# Fitting a nanobody to a patch of rings and charges

How do you cover a greasy surface without stranding the charges beside it? That is the problem posed by this site on a Replication factor A C-terminal domain-containing protein from Caenorhabditis briggsae. Its strands and loops mix phenylalanines with lysines, glutamates and serines, and a binder must compensate any polar group it takes out of water.

Target sequence: MMKLTLWKDQALKINPQMFSGKVVHGKRLIVKKTENGFISLTMNNHSYFIPISGMENEQVDKLWSWYTNERSSVTIVEQSFQPIAVPKPLHDVQTVEGLFASKATILSIDLDNTFYKGCPECQKSGCEKTLEQFSWIVKLQVNLGDGDTSLHAVVFSSVGERLIEMDGNALANMKQSDIFEHDKLIERLVGMEREWFIRTKKSSFNNKLEHVITGW

Starting nanobody: QVQLVESGGSLVQPGGSLRLSCAASGRIDSNLSMGWFRQAPGKEREFVAAIDLSTGDTNYADSAKGRFTLSRDNTKNTVYLQMNSLKPDDTAVYYCAAALRYDSGDPYDETIYWGQGTQVTVSS

All structures here are computed, and every verdict on binding is a prediction drawn from a modeled interface, not a measurement. Each round applies a few swaps to the current lead, the best design so far. Numbering runs sequentially along each chain, with no antibody scheme.

## Round 1: Asn59Asp and Tyr102His

What happens with Asn59Asp in the nanobody's CDR2 loop and Tyr102His in CDR3?

Prediction: Binding is weaker. In the starting design, binder Asn59 hydrogen-bonds to the backbone of target Asn206 and Asn207, while binder Tyr102 lies against target Val154 and Phe156 and bonds to Glu210. The variant cannot be placed reliably, so the cause is uncertain.

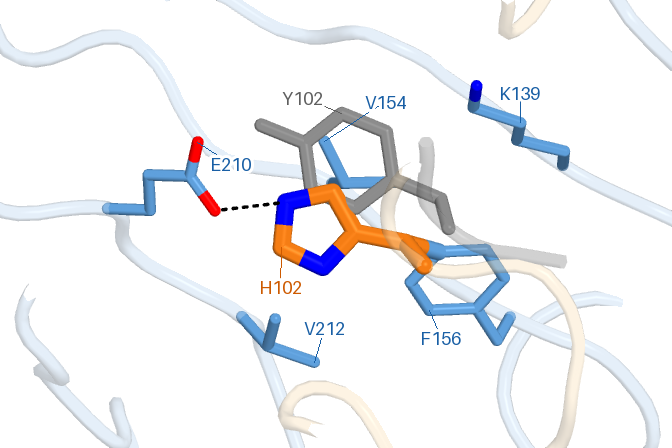
Tyr102His, with the old side chain gray, the new one orange, and target residues including Val154, Phe156 and Glu210 blue. Only one of the repeated predictions is pictured each time, with dashes for its possible hydrogen bonds; the text follows the consensus of the predictions, so the two can differ.

## Round 2: Ser33Trp, Gly35Trp and Tyr108Trp

How do Ser33Trp and Gly35Trp in CDR1 fare alongside Tyr108Trp in CDR3?

Prediction: The modeled binding weakens. Binder Ser33 originally rests on target Phe205, Gly35 grazes that ring, and binder Tyr108 meets target Arg199 and Lys201. Three tryptophans may crowd the interface, though the model is too uncertain to show it.

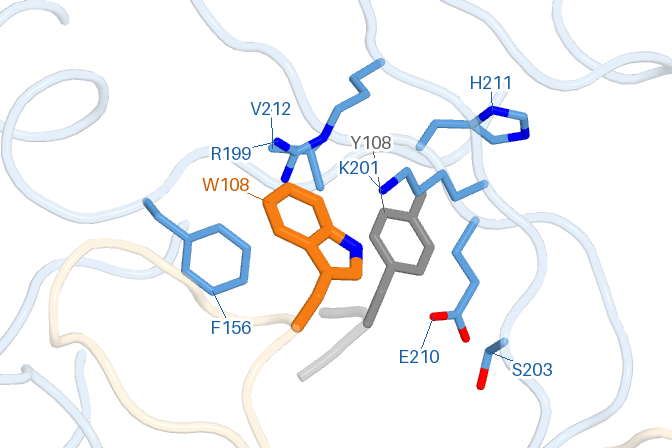
Tyr108Trp, overlaid on the earlier design's pose, near target Arg199, Lys201 and Val212.

## Round 3: Ala97Ser and Arg101Tyr

What do Ala97Ser and Arg101Tyr do in CDR3?

Prediction: They give weaker computed binding. Binder Ala97 offers target Phe205 a nonpolar contact, and binder Arg101 makes a salt bridge with target Glu210. Serine is more polar and tyrosine is uncharged, but without a dependable structure neither can be blamed.

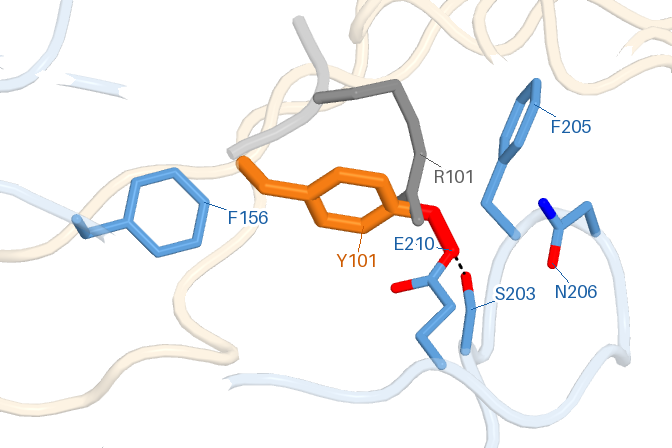
Arg101Tyr beside target Phe156, Phe205 and Glu210.

## Round 4: Gly35Asp and Asp57Glu

Where do Gly35Asp in CDR1 and Asp57Glu in CDR2 take the design?

Prediction: Toward weaker expected binding. The original residues only brush the target, at Phe205 and Lys208 respectively. Binder position 35 may have little room for a side chain, although no trustworthy arrangement emerges to confirm that.

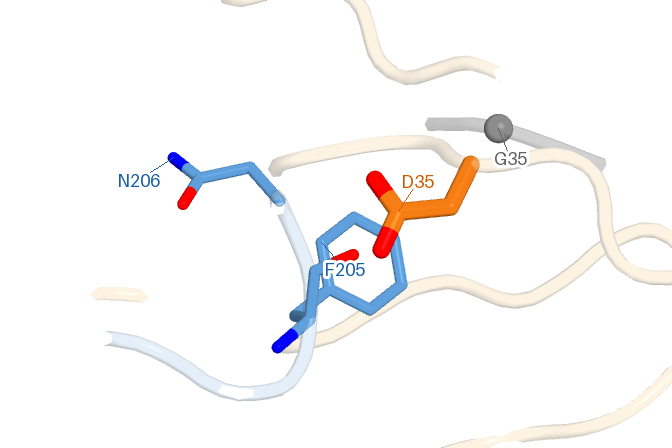
Gly35Asp, superimposed on the earlier design's pose, with target Phe205 and Asn206.

## Round 5: Arg27Pro, Gly35Asn and Tyr108Met

What about Arg27Pro and Gly35Asn in CDR1, plus Tyr108Met in CDR3?

Prediction: Binding comes out weaker, leaving the starting design as the current lead. Binder Arg27 skims the target loop around Gly126, and binder Tyr108 bonds to the backbone of target Lys201. The variant's placement is unresolved. Every replacement of Gly35 has accompanied a setback, but always alongside other swaps.

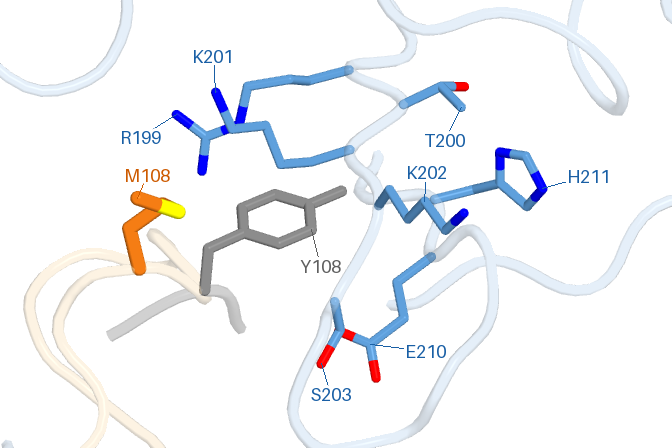
Tyr108Met among target Arg199, Lys201 and Glu210.

## Round 6: Ser33Arg and Tyr108Phe

How does the interface respond to Ser33Arg in CDR1 and Tyr108Phe in CDR3?

Prediction: Modeled binding is stronger, and both swaps enter the current lead. Binder Arg33 keeps serine's contact with target Phe205 and adds a salt bridge to Glu210. Binder Phe108 still lies against target Arg199 and Lys201 and now also meets Thr200, Glu210 and Val212.

Meanwhile, binder Tyr102 leaves target Val154 and Phe156 for Gln123. The new charge pair, the broader packing, or both could explain the gain.

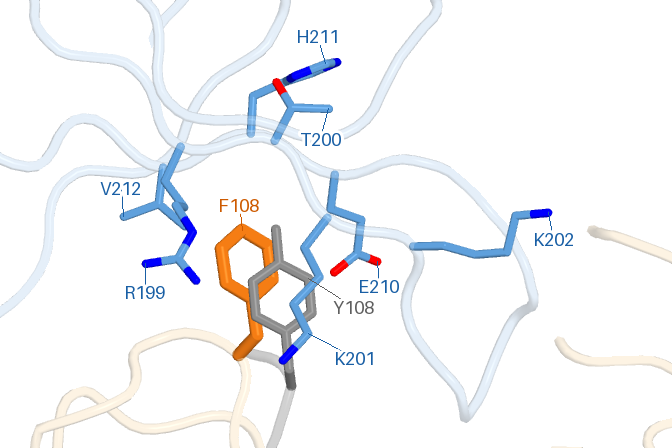
Tyr108Phe with target Arg199, Lys201, Glu210 and Val212.

## Round 7: Leu100Glu and Pro107Asp

What follows when Leu100Glu and Pro107Asp add two acids to CDR3?

Prediction: Far stronger computed binding, so both are carried forward. Where leucine simply leaned on target Ser125, binder Glu100 hydrogen-bonds to that serine and to the backbone of Ser125 and Gly126. Binder Asp107 trades proline's contact with target Val212 for salt bridges to Arg199 and Lys201. Each carboxylate finds suitable partners, so both plausibly contribute.

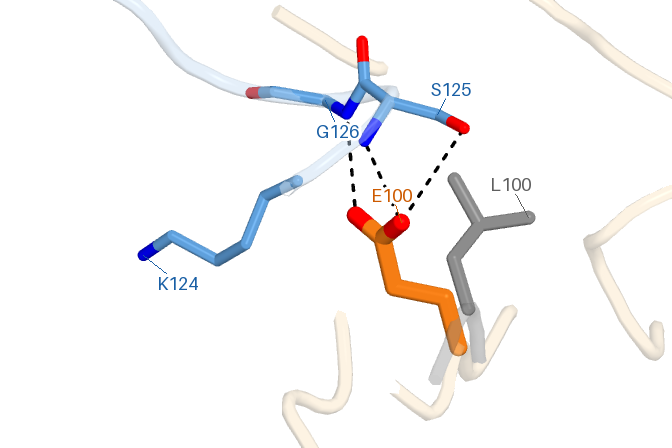
Leu100Glu beside target Lys124, Ser125 and Gly126.

## Round 8: Arg101Tyr, Asp107Ile and Phe108Tyr

How does CDR3 take Arg101Tyr, Asp107Ile and Phe108Tyr?

Prediction: This trio weakens binding. Binder Tyr101 stays against target Phe156 and Glu210 but exchanges a salt bridge for a hydrogen bond to Ser203. Binder Ile107 and Tyr108 both lose their predecessors' hold on target Arg199 and Lys201. Abandoning that basic pair is a likely cost.

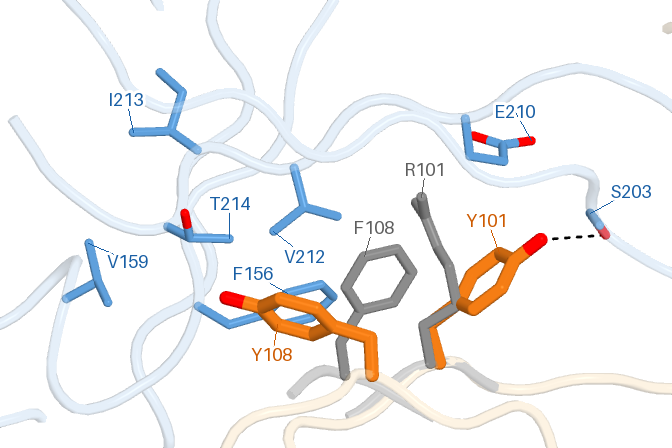
Phe108Tyr and Arg101Tyr near target Phe156, Ser203, Glu210 and Val212.

## Round 9: Ala99Ile and Glu100Thr

What comes of the adjacent CDR3 swaps Ala99Ile and Glu100Thr?

Prediction: Binding is expected to be much weaker. Binder Ile99 touches target Phe205, as alanine did. Binder Thr100, however, hardly reaches target Ser125, and glutamate's hydrogen bonds to that loop disappear. Their loss may matter, though isoleucine's extra bulk cannot be excluded.

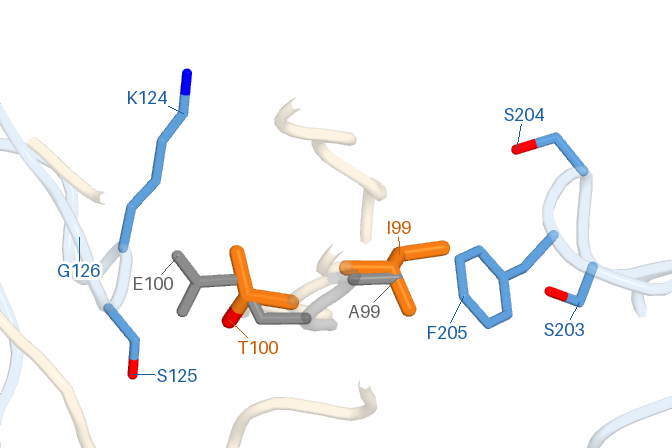
Glu100Thr and Ala99Ile with target Ser125, Gly126 and Phe205.

## Round 10: Ser54Phe and Ala99Asp

What is the effect of Ser54Phe in CDR2 with Ala99Asp in CDR3?

Prediction: Computed binding is about the same, and neither swap is kept. Binder Phe54 gives up hydrogen bonds to target Asn113 and Gln141 but spreads across those residues, Phe115, Tyr116 and Lys139. Binder Asp99 remains against target Phe205. Added packing may roughly repay the lost polar contacts.

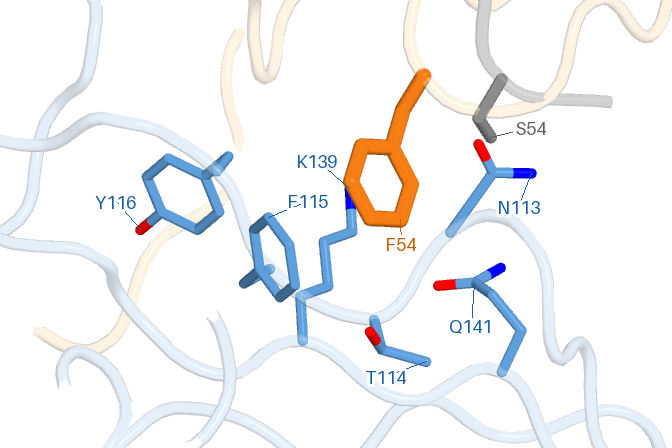
Ser54Phe among target Asn113, Phe115, Tyr116 and Gln141.

## Round 11: Arg33Lys and Asp107Ile

How do Arg33Lys in CDR1 and Asp107Ile in CDR3 compare with the current lead?

Prediction: The variant binds more weakly in the model. Binder Lys33 preserves the contact with target Phe205 and the salt bridge to Glu210, adding a bond to Ser203. Binder Ile107 cannot pair with the charges of target Arg199 and Lys201, making it the likelier cause.

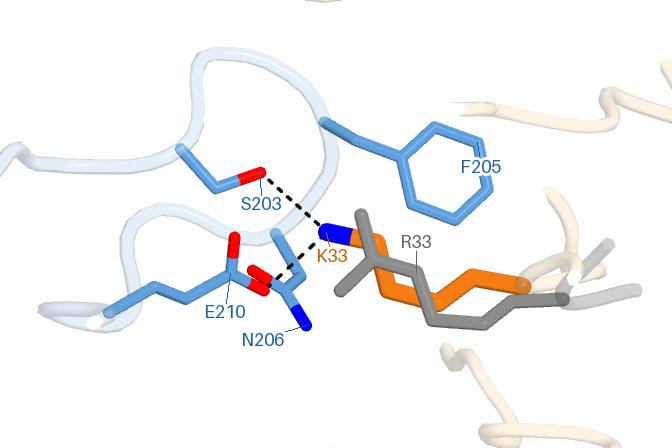
Arg33Lys next to target Ser203, Phe205 and Glu210.

## Round 12: Arg101Leu and Phe108Tyr

What do Arg101Leu and Phe108Tyr bring to CDR3?

Prediction: Binding is essentially unchanged, and the current lead stands. Binder Leu101 lies against target Phe156 and Glu210 without arginine's salt bridge. Binder Tyr108 packs less widely but keeps target Val212 and a backbone hydrogen bond to Lys201. This suggests that a charge at binder position 101 is dispensable.

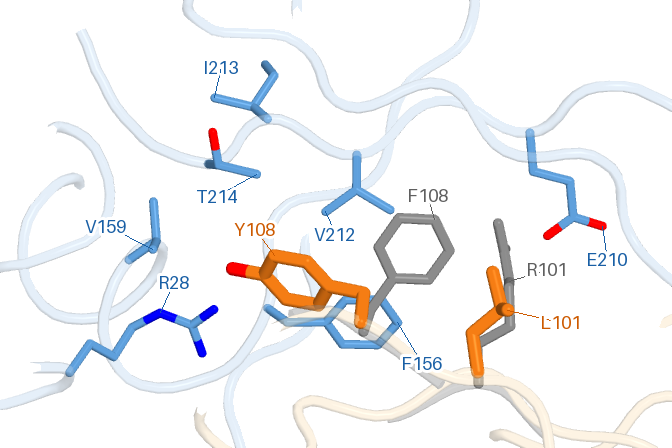
Phe108Tyr and Arg101Leu with target Phe156, Glu210 and Val212.

## Round 13: Asn59Leu and Arg101Ile

What if Asn59Leu in CDR2 is paired with Arg101Ile in CDR3?

Prediction: Modeled binding strengthens, making this the current lead. Binder Leu59 retains target Lys208 and adds Asn206. Binder Ile101 keeps arginine's packing against target Phe156 and Glu210, losing the salt bridge but also removing a positive charge near target Lys139.

Leucine removed that charge too, with no net gain in round 12. The benefit may therefore lie in isoleucine's shape or in binder Leu59.

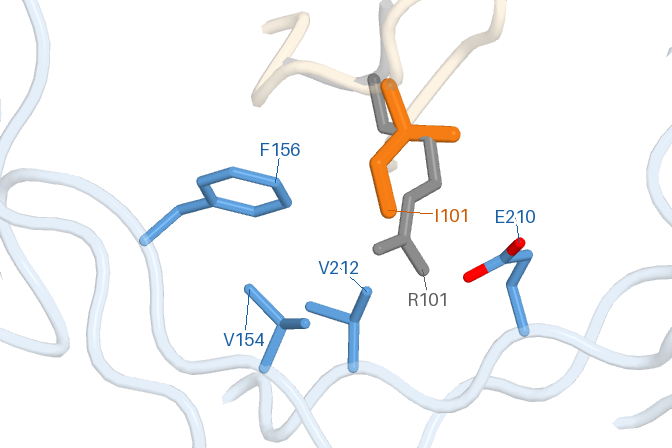
Arg101Ile beside target Val154, Phe156, Glu210 and Val212.

## Round 14: Asp107Tyr and Tyr113His

How do the CDR3 swaps Asp107Tyr and Tyr113His play out?

Prediction: Weaker binding is expected. Binder Tyr107 settles on target Thr214, forfeiting the salt bridges to Arg199 and Lys201. Binder His113 makes no lasting contact, whereas tyrosine bonded to the backbone of target Gly126. Either loss could account for the decline.

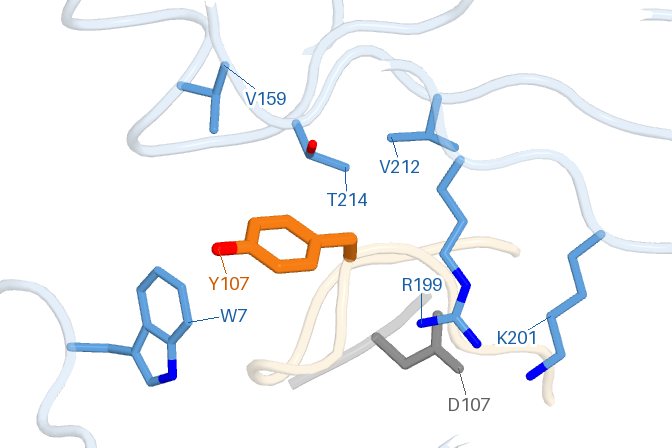
Asp107Tyr near target Arg199, Lys201 and Thr214.

## Round 15: Ala97Glu and Thr111Gly

What happens to CDR3 with Ala97Glu and Thr111Gly?

Prediction: Computed binding turns weaker. Binder Glu97 presses on target Phe205, which alanine only grazed, and binder Gly111 loses a faint contact with target Lys124. Holding a carboxylate against a nonpolar ring may be costly here, and glycine may loosen the loop.

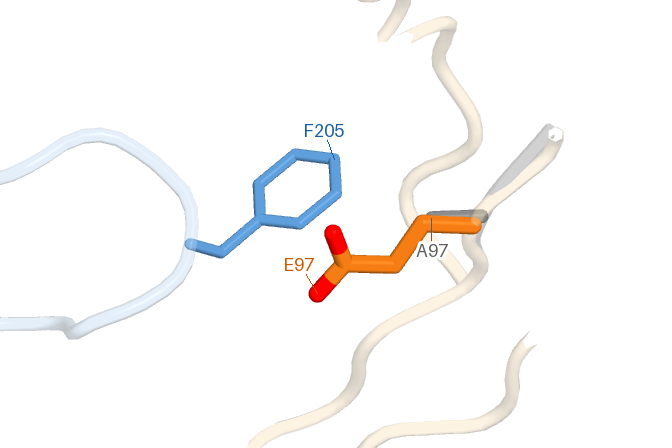
Ala97Glu next to target Phe205.

## Round 16: Ser30Thr, Leu59Met and Ala97Tyr

What results from one swap per CDR: Ser30Thr, Leu59Met and Ala97Tyr?

Prediction: Together they strengthen modeled binding, and all three join the current lead. Flexible binder Met59 keeps target Asn206 and Lys208 while also reaching Phe205. Binder Thr30 and Tyr97 make only glancing contacts.

Around target Phe205, binder Phe47 gains contact as binder Phe37 and Ala99 lose it, and binder Glu110 shifts its hydrogen bonding from target Ser203 to Ser204. A better fit to this loop is plausible, but no single swap can claim it.

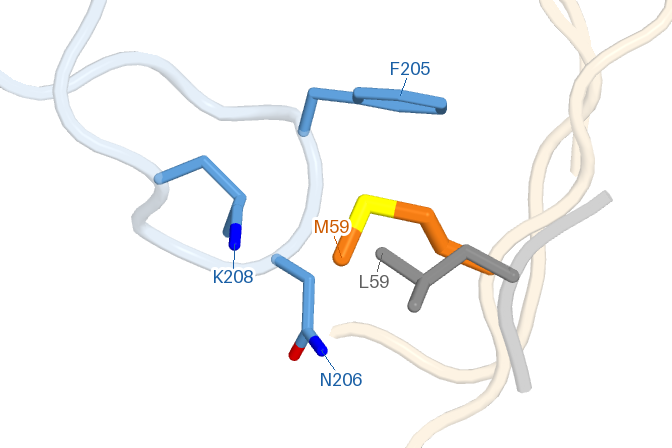
Leu59Met with target Phe205, Asn206 and Lys208.

## Round 17: Thr55His and Glu110Thr

How does the design fare with Thr55His in CDR2 and Glu110Thr in CDR3?

Prediction: Its binding is far weaker. Binder position 55 stays marginal, near target Gln141. Binder Thr110 touches target Phe205 but loses glutamate's hydrogen bonds to the side chain and backbone of Ser204. Those bonds seem the likeliest loss, although packing around the ring also rearranges.

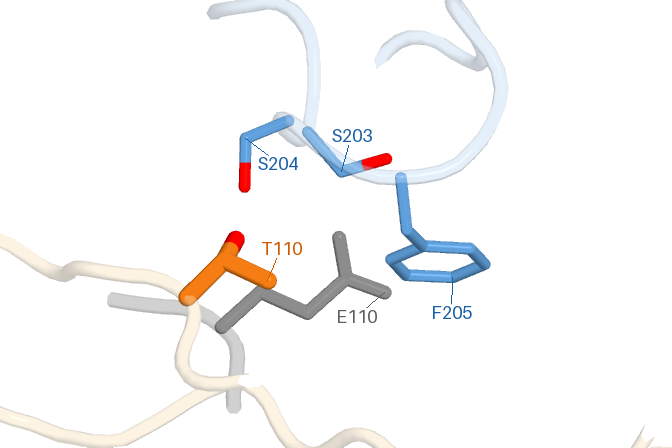
Glu110Thr beside target Ser203, Ser204 and Phe205.

## Round 18: Ile28Asn and Glu100Asp

What do Ile28Asn in CDR1 and Glu100Asp in CDR3 change?

Prediction: They leave computed binding much weaker. Direct contacts do not explain it: binder Asp100 still bonds to target Ser125 and Gly126, and binder position 28 has no stable target contact before or after. Elsewhere, binder Asp29 loses target Lys117, hinting that Ile28 may help hold CDR1 in shape or that the shorter acid shifts the nanobody.

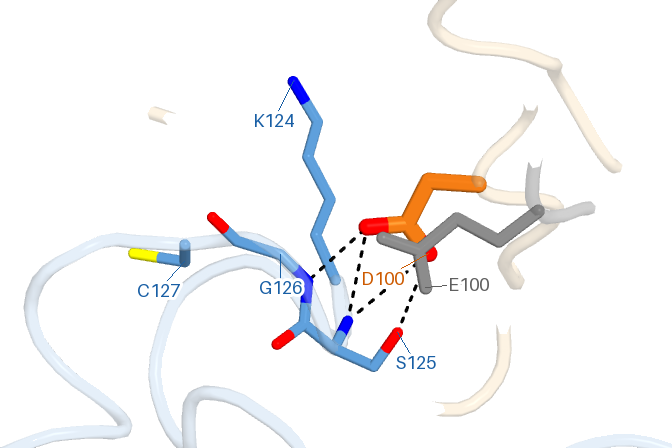
Glu100Asp with target Lys124, Ser125 and Gly126.

## The overall lead

The best design comes from round 16, with far stronger predicted binding than the start. Relative to the starting sequence, it carries Ser30Thr, Ser33Arg, Asn59Met, Ala97Tyr, Leu100Glu, Arg101Ile, Pro107Asp and Tyr108Phe.

Final nanobody: QVQLVESGGSLVQPGGSLRLSCAASGRIDTNLRMGWFRQAPGKEREFVAAIDLSTGDTMYADSAKGRFTLSRDNTKNTVYLQMNSLKPDDTAVYYCYAAEIYDSGDDFDETIYWGQGTQVTVSS

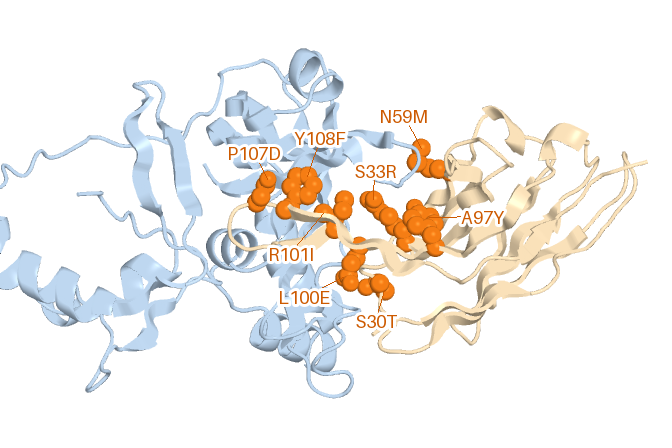
The whole final complex, with the target pale blue, the binder pale orange and side chains that differ from the start as orange spheres.

## What this target wants from a binder

The predictions favor well-placed acids in CDR3: binder Glu100 at the target's Ser125 loop, binder Asp107 facing target Arg199 and Lys201, and binder Glu110 at target Ser204. They also favor a long positive side chain at binder position 33, touching target Phe205 while pairing with Glu210.

Among these polar anchors, the models prefer nonpolar packing: binder Met59 near target Phe205, binder Ile101 on target Phe156, and binder Phe108 along target Arg199, Lys201 and Val212.

Because swaps always came in groups, each preference is an inference. With that caution, the predictions argue against neutralizing any of the three acids, enlarging binder Gly35, placing an acid at binder position 97, or shortening Glu100 while making binder Ile28 polar.